Interviewer: The target is conjugal transfer protein TrbA from Megamonas: MTIKYNICEKRHEKKMTQKQLAMRAGISTAMVSFIENDKRQPTFLVIASIAKALNVKLDELVEIKDNYHYFRQ

The starting antibody Fv, numbered sequentially along its heavy (HC) and light (LC) chains, is: VH: QVQLQESGPGLVKPSETLSLTCTVSGYSISDKVYLGWIRQPPGKGLEWIGSIDLEGLADYNPSLKTRVTISVDTSKNQFSLKLSSVTAADTAVYYCARVAFEDDDERGRLTILEPIWGQGTMVTVSS VL: QSALTQPPSASGSPGQSVTISCTGTSSDIGFYNYVSWYQQHPGKAPKLMIYEVSKRRSGVPDRFSGSKSGNTASLTVSGLQAEDEADYYCSSGFALYEAVFGGGTKLTVL

Predicted complex (target, then binder):
């Protein structure tokens, strides 16, 4: 099971820099960069803070990939 | 010491635009700041009007959003408030404020530095 | 914008402790650690007392303390003195971004 975060695309749609998103989400600019480049996994609070800062619903950012989907049947 | 001072007309006629400037003085080395406006009608509570970052990204109180514009001029260390189509309900003391941040890279969070407010300026809307 | 709920008044005798509550929702108080408390004497500008939930502004006595639990923030004034008689406002929101204020609490020193 893999979790993907569509932050970079949503941030560009909102015309925000990483610095602007970081300030609005209350996290460091480095943290935004690490999450966008898959270098760190965000906590739930961090991803919720990012969703609120972007003014999007959480399910617009989070995508759950089930790598074992066909084996469940 | 960072200090903020509001300036602008103390009397504005109904239907006109209220225009205020906040001058930021003293030492400041942070490039991560929000600059904001808050008001207080006589005998009433505090109301957030809006804020702006140094790159010009502004956020406004939804109840005022259609009438308010906040702008920043970093070359003059100033930011401004314009509130259009004023009525008597806009009579208030207007405050400017600044909040600065530092990165806490070890925790991945921002640390908030002590907020700084101006002294406030009374604006009366009267015919 | 939703307002934060404060009791309209509070009181205590000199030397006692008084706690003023500020109740919001999971979208403001319950979400952010950016709660501030302001003291305002009649005819004066608001004075920041507490920011970031529990950090005292420089020069504020340590008898003023802040905390939060769930959707409720609290300001506690211990060792109550006559000069503490004032209006107290809470605010939530990241710094000045999406700030929301409470309606205020008039603290009376008996």
């Amino acid at each position: 099971m893999t979790i993907k975060y569509n932050i970079c695309e949503k941030r560009h749609e909102k015309k925000m820099t990483q610095k602007q998103l970081a300030m609005r989400a209350g996290i460091s600019t480095a943290m935004v960069s690490f999450i966008e480049n898959d270098k760190r996994q965000p906590t739930f609070l961090v991803i919720a803070s990012i969703a609120k800062a972007l003014n999007v619903k959480l399910d617009e950012l989070v995508e759950i990939k089930d790598n074992y989907h066909y084996f469940r049947q | 010491q960072v200090q903020l001072q509001e300036s602008g007309p103390g009397l504005v006629k109904p239907s006109e635009t209220l225009s205020l400037t906040c001058t930021v003085s003293g030492y400041s080395i942070s490039d991560k700041v929000y600059l904001g406006w808050i008001r207080q009608p006589p005998g009433k509570g505090l109301e957030w009007i809006g804020s702006i970052d140094l790159e010009g990204l502004a956020d406004y109180n939804p109840s005022l959003k259609t009438r308010v514009t906040i702008s920043v001029d970093t070359s003059k260390n100033q930011f401004s408030l314009k509130l259009s189509s004023v009525t008597a309900a806009d009579t208030a003391v207007y405050y400017c404020a600044r909040v600065a941040f530092e990165d806490d890279d070890e925790r991945g969070r921002l640390t908030i530095l002590e907020p700084i407010w101006g002294q406030g300026t009374m604006v009366t809307v009267s015919s | 914008q939703s307002a934060l709920t404060q009791p309209p008044s509070a009181s205590g005798s000199p030397g006692q402790s008084v706690t003023i509550s500020c109740t919001g929702t999971s979208s403001d108080i319950g979400f952010y650690n950016y709660v501030s408390w302001y003291q305002q004497h009649p005819g004066k500008a608001p004075k920041l007392m507490i920011y970031e939930v529990s950090k005292r502004r420089s020069g504020v006595p340590d008898r003023f303390s802040g905390s939060k639990s769930g959707n409720t923030a609290s300001l506690t004034v211990s060792g109550l003195q006559a000069e503490d008689e004032a209006d107290y406002y809470c605010s939530s929101g990241f710094a000045l971004y999406e700030a929301v204020f409470g309606g205020g609490t008039k603290l009376t020193v008996l």

Designer: None of these binders has been made or tested; structures and binding effects alike are predictions.

Interviewer: HC K32 and HC Y34 lie against target M23 and hydrogen-bond to target T29 and the R24 backbone, respectively. HC D53 bonds to target Q20. What happens to affinity with HC K32Y, Y34S and D53S?

Designer: Predicted affinity falls sharply. HC Y32 keeps the T29 bond and HC S53 reaches M23, but HC S34 loses contact. Serine is probably too small to replace that ring.

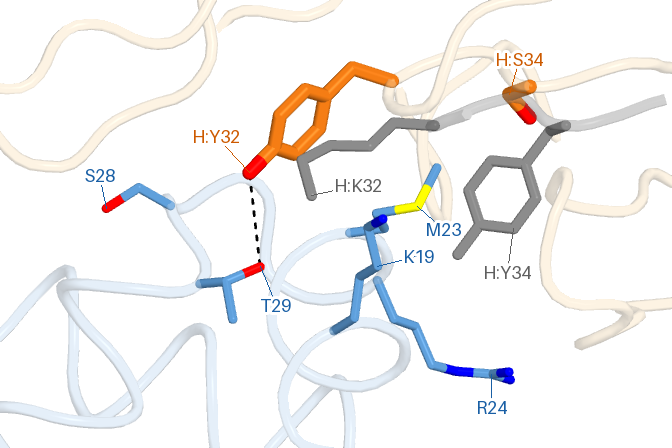
HC K32Y and Y34S near target M23, R24 and T29, with old side chains gray, new ones orange and target residues blue. Here and below, any dashes link polar atoms that lie close in one sampled model; the description keeps to bonds found in a majority of the models.

Interviewer: HC L110 covers target M23, G26 and I27, and LC F31 covers target L45, A48, S49 and K52. How do HC K32R, D53S and L110F with LC F31L affect binding strength?

Designer: Predicted strength decreases greatly. No reliable binding arrangement emerges, so contacts cannot explain the loss.

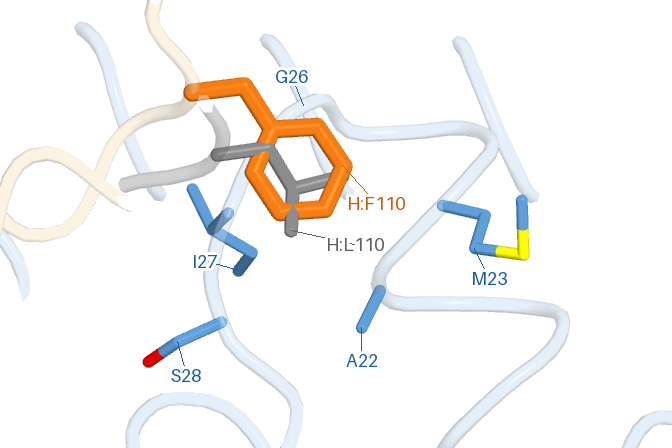
HC L110F near target M23, G26 and I27.

Interviewer: HC V33 grazes target M23, HC G108 pairs backbones with target S28, and LC Y97 bonds to target R24. Does combining HC V33F, G108Y and L110V with LC Y97D gain or lose affinity?

Designer: It loses a great deal in the prediction, and its placement is again uncertain, leaving the cause open.

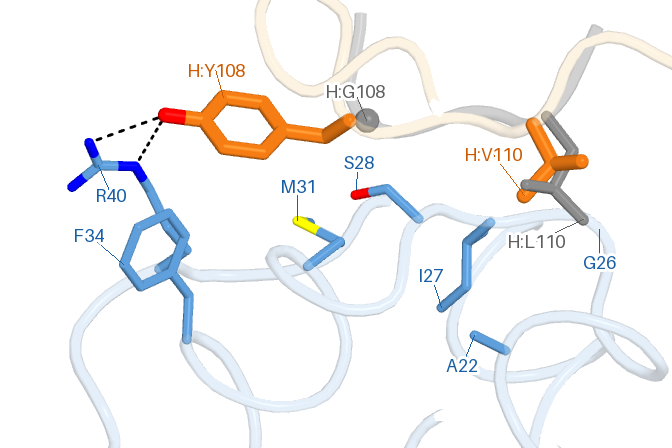
HC L110V and G108Y near target G26, I27 and S28.

Interviewer: HC R109 skims target G26 to S28, and LC Y32 rests on target K52. What is your verdict on HC K32L and R109F with LC Y32G?

Designer: Favourable; predicted binding goes up, and this becomes the parent sequence. HC L32 nestles against target K19 and M23, HC F109 meets target I27 and V46, and LC G32 has no lasting contact. Leucine may suit the greasy parts of those side chains while removing a positive charge near K19, though the swaps share the credit.

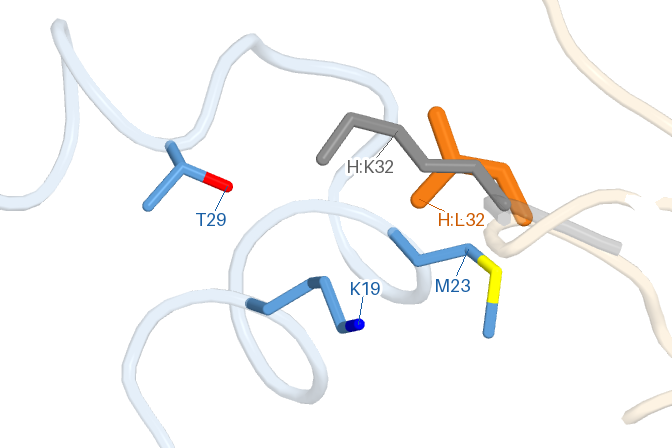
HC K32L near target K19, M23 and T29.

Interviewer: HC L57 lies across target M16, Q20 and R24. Do HC V33L and L57D with LC F31D improve binding?

Designer: No, modelled binding is much worse. The antibody shifts, HC D57 only brushes target K19, and LC D31 makes just a backbone-mediated bond to target K52. Aspartates probably cannot replace the lost nonpolar packing.

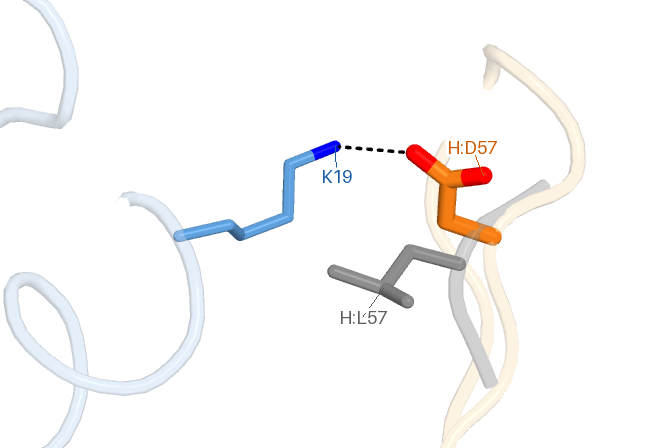
HC L57D near target K19, with the old binder overlaid on the new pose.

Interviewer: LC E98 forms a salt bridge with target K52. What happens with HC L57H plus LC F31M and E98S?

Designer: Expected affinity falls steeply. HC H57 bonds to target R24, but LC M31 only grazes target L45 and A48, and LC S98 loses contact. The hydrogen bond seems poor compensation for reduced packing.

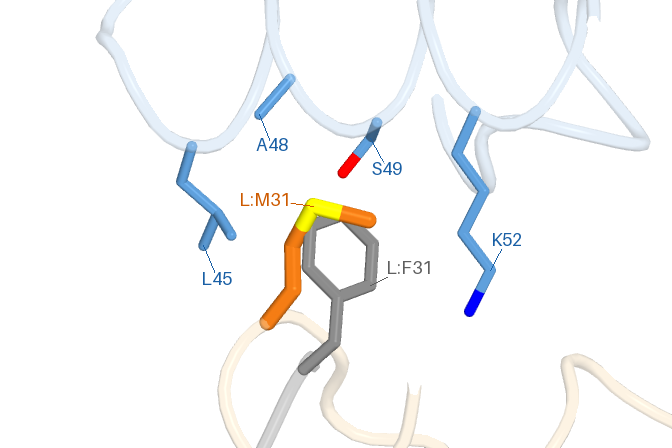
LC F31M near target L45, A48, S49 and K52.

Interviewer: HC F101, like HC Y34, touches target M23. What is the impact of HC Y34F, F101L and F109R with LC E98L?

Designer: Predicted strength increases, making this the parent sequence, with arginine restored at HC 109. HC F34 presses on target M23 and R24, and HC L101 keeps M23. R24 gains a salt bridge from HC D53 and a backbone-mediated bond with HC L57. Dropping the tyrosine hydroxyl may let R24 settle differently, though no swap is isolated. The gain comes despite losing the K52 salt bridge.

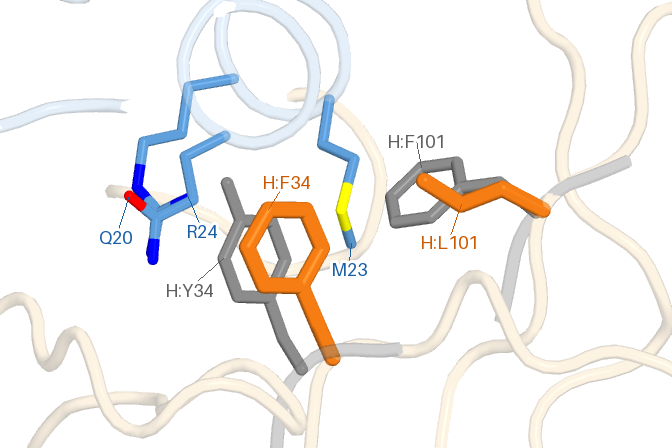
HC Y34F and F101L near target Q20, M23 and R24.

Interviewer: HC L110 also pairs backbones with target G26. Does a design with HC L32V, L57N and L110P plus LC F31W gain or lose?

Designer: It loses heavily in predicted affinity, with no dependable pose. Proline lacks a backbone NH and could disrupt that pairing, but all the swapped positions had been making contacts.

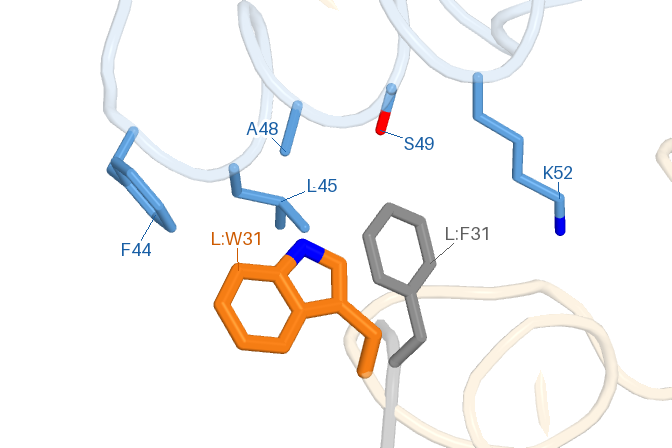
LC F31W near target L45, A48, S49 and K52.

Interviewer: HC D31 now just brushes target K19, as LC L98 does target K52. How do you judge HC D31G, F34Q and L57F with LC L98F?

Designer: Unfavourable; computed binding drops a long way. HC F57 keeps the leucine's packing partners but loses the R24 bond, and HC Q34 scarcely reaches target M23. Thinner cover there may contribute.

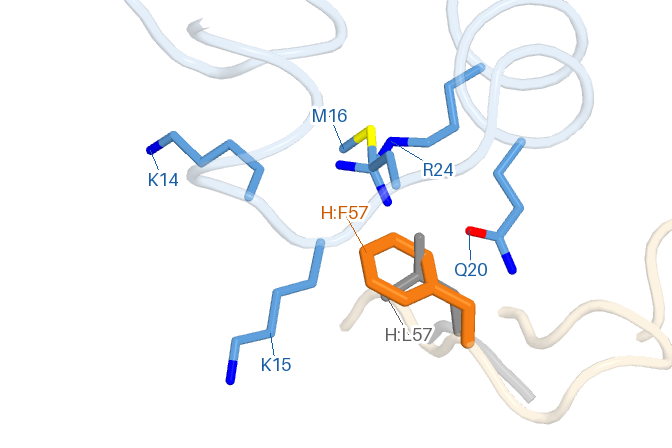
HC L57F near target M16, Q20 and R24.

Interviewer: HC E55 bonds to target Q20, and HC D59 forms a salt bridge with target R24. Do HC F34E, E55T and D59Q with LC Y97D help?

Designer: No, predicted binding is far worse, and the pose is unresolved. Removing both rings and a salt bridge around R24 is a plausible cause.

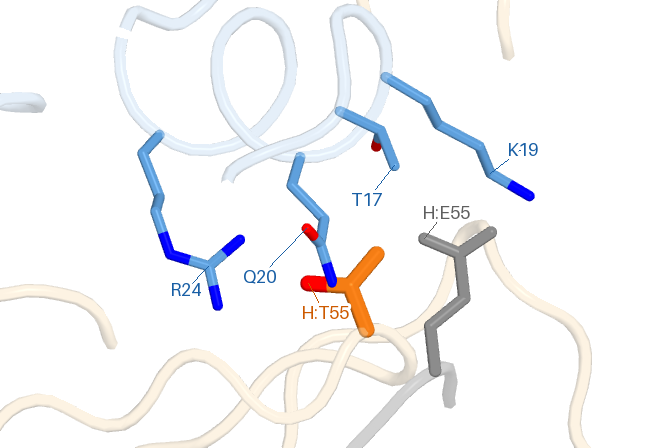
HC E55T near target K19 and Q20, with the variant overlaid on the earlier pose.

Interviewer: LC Y97 still leans on target R24. What happens with HC L57W and R109E plus LC Y97L?

Designer: Predicted affinity falls. HC W57 keeps the leucine's contacts and adds target K14 and K15, while LC L97 retains R24. HC D53 loses its bond to target Q20, but the contacts don't clearly explain the decline.

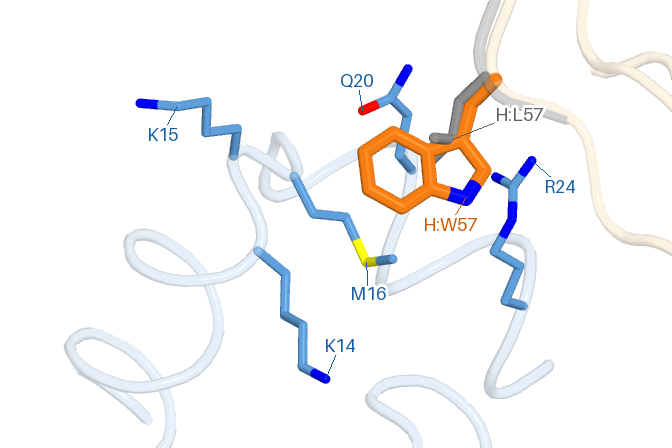
HC L57W near target K14, K15, M16, Q20 and R24.

Interviewer: HC L101 sits on target M23, and LC F31 on the helix around target A48. What do HC L101N with LC F31V and L98I do?

Designer: Modelled binding strength decreases greatly. HC N101 and LC I98 lose contact, and LC V31 hardly reaches target L45. Asparagine is probably too polar and valine too short for these surfaces.

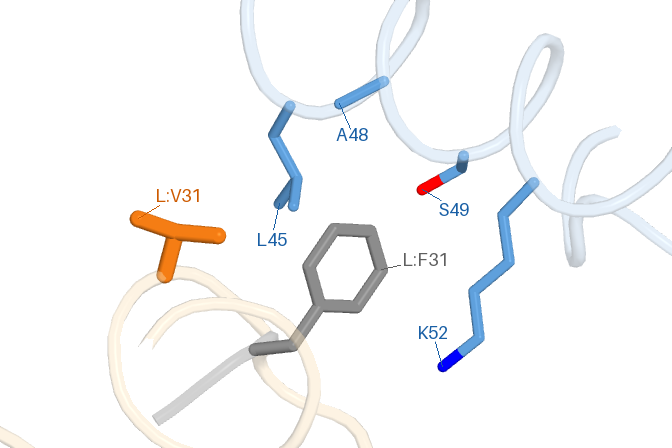
LC F31V near target L45, A48, S49 and K52.

Interviewer: LC Y34 lightly touches target A25 and G26. Does HC F34H and L57V with LC Y34D gain or lose affinity?

Designer: It is predicted to lose substantially. HC H34 touches target M23 and bonds to its backbone, but neither it nor HC V57 lies against target R24, and LC D34 loses contact. Reduced cover over R24 may matter.

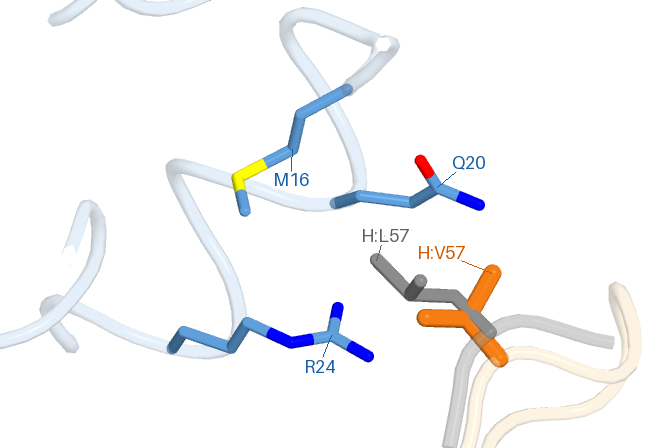
HC L57V near target M16, Q20 and R24.

Interviewer: HC D103 grazes target S28. Your verdict on HC L57T and D103Y with LC L98E?

Designer: Unfavourable; predicted binding goes far down despite the restored glutamate. With no trustworthy pose, the reason is unclear.

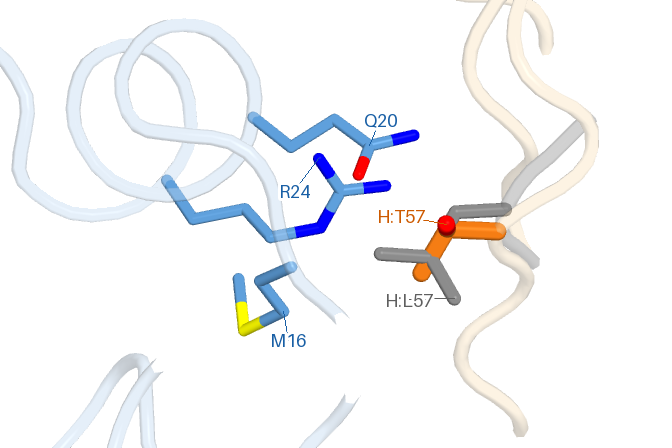
HC L57T near target M16, Q20 and R24, with the variant overlaid on the earlier pose.

Interviewer: LC G32 just skims target L45, and HC G108 holds the target S28 backbone. Do HC D59E and G108H with LC G32M improve binding?

Designer: No, they make predicted binding worse. HC E59 keeps the R24 bridge, and HC H108 keeps S28 while adding target M31 and R40. However, LC F31 loses most of its packing, perhaps displaced by the neighbouring methionine.

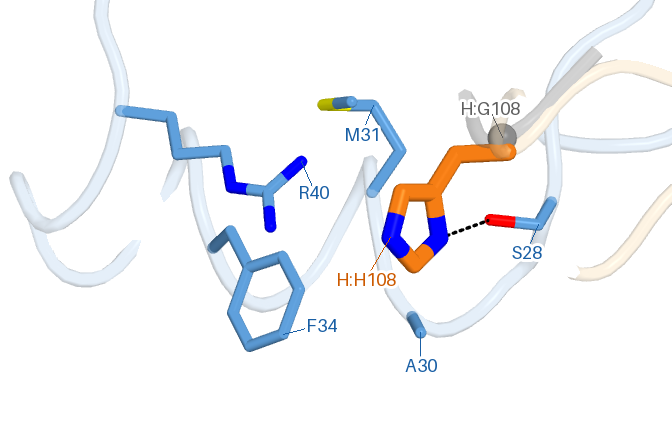
HC G108H near target S28, M31 and R40.

Interviewer: LC S27 brushes target K52. What happens with HC F34I plus LC S27A and Y34W?

Designer: Expected affinity falls. LC W34 covers target G26 and bonds to target S49, but HC I34 misses target R24, and LC F31 slips from target L45 and A48 toward F44. Those losses may outweigh the additions.

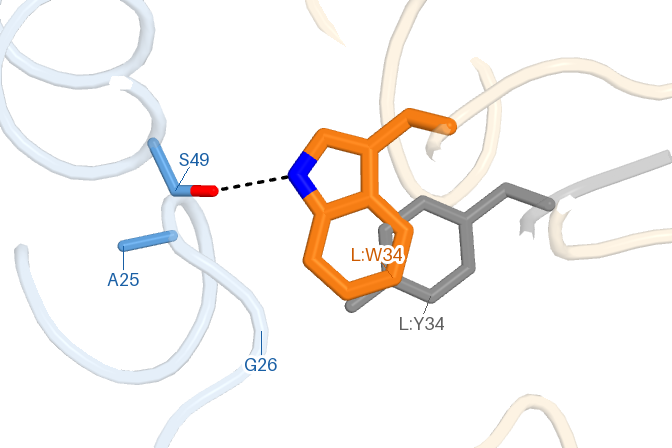
LC Y34W near target A25, G26 and S49.

Interviewer: HC F34 and D59 contact target R24, and HC L110 lies on target G26 and I27. What is the impact of HC F34Y, D59E and L110W?

Designer: Predicted strength decreases sharply, with no settled pose. The first two residues appear in designs that keep a pose, so crowding by tryptophan is a reasonable suspicion.

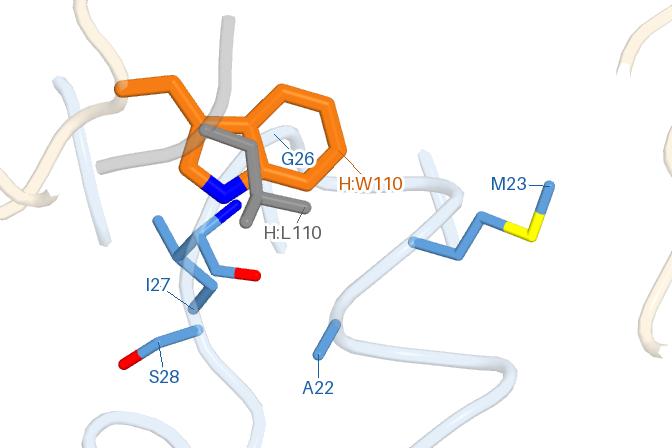
HC L110W near target M23, G26 and I27.

Interviewer: Which design comes out best?

Designer: The one carrying HC K32L, Y34F and F101L with LC Y32G and E98L. It has a confidently modelled interface and far better predicted binding than the start: VH: QVQLQESGPGLVKPSETLSLTCTVSGYSISDLVFLGWIRQPPGKGLEWIGSIDLEGLADYNPSLKTRVTISVDTSKNQFSLKLSSVTAADTAVYYCARVALEDDDERGRLTILEPIWGQGTMVTVSS VL: QSALTQPPSASGSPGQSVTISCTGTSSDIGFGNYVSWYQQHPGKAPKLMIYEVSKRRSGVPDRFSGSKSGNTASLTVSGLQAEDEADYYCSSGFALYLAVFGGGTKLTVL

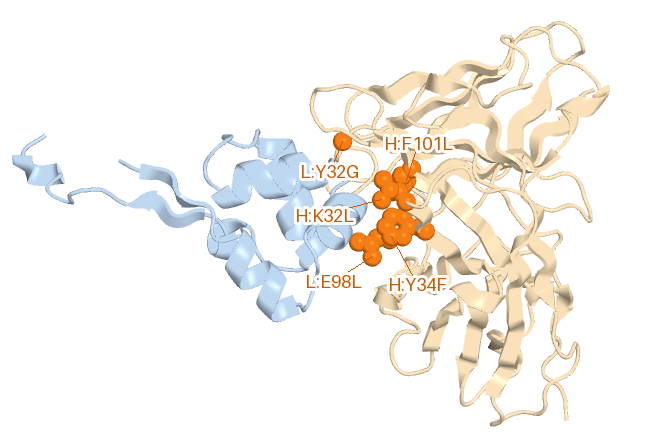
The final complex, with the target pale blue, the binder pale orange and side chains that differ from the start as orange spheres.

Interviewer: What does this target want from a binder?

Designer: The predictions favour nonpolar cover over the helix bearing target M23 and R24: leucines at HC 32, 57 and 101, phenylalanine at HC 34 and tyrosine at LC 97. Acidic HC D53, E55 and D59 supply polar partners for target Q20 and R24. HC G108 and L110 pair backbones with the target's G26 to S28 loop, LC F94 rests on G26, and LC F31 covers the helix from target L45 to K52, where a salt bridge appears dispensable.

They argue against small or polar replacements at the packing positions, and against bulk added simply to reach more residues. Every design replacing HC L57, HC L110 or LC F31 fares worse, although those swaps always come with others, so their individual importance remains an inference.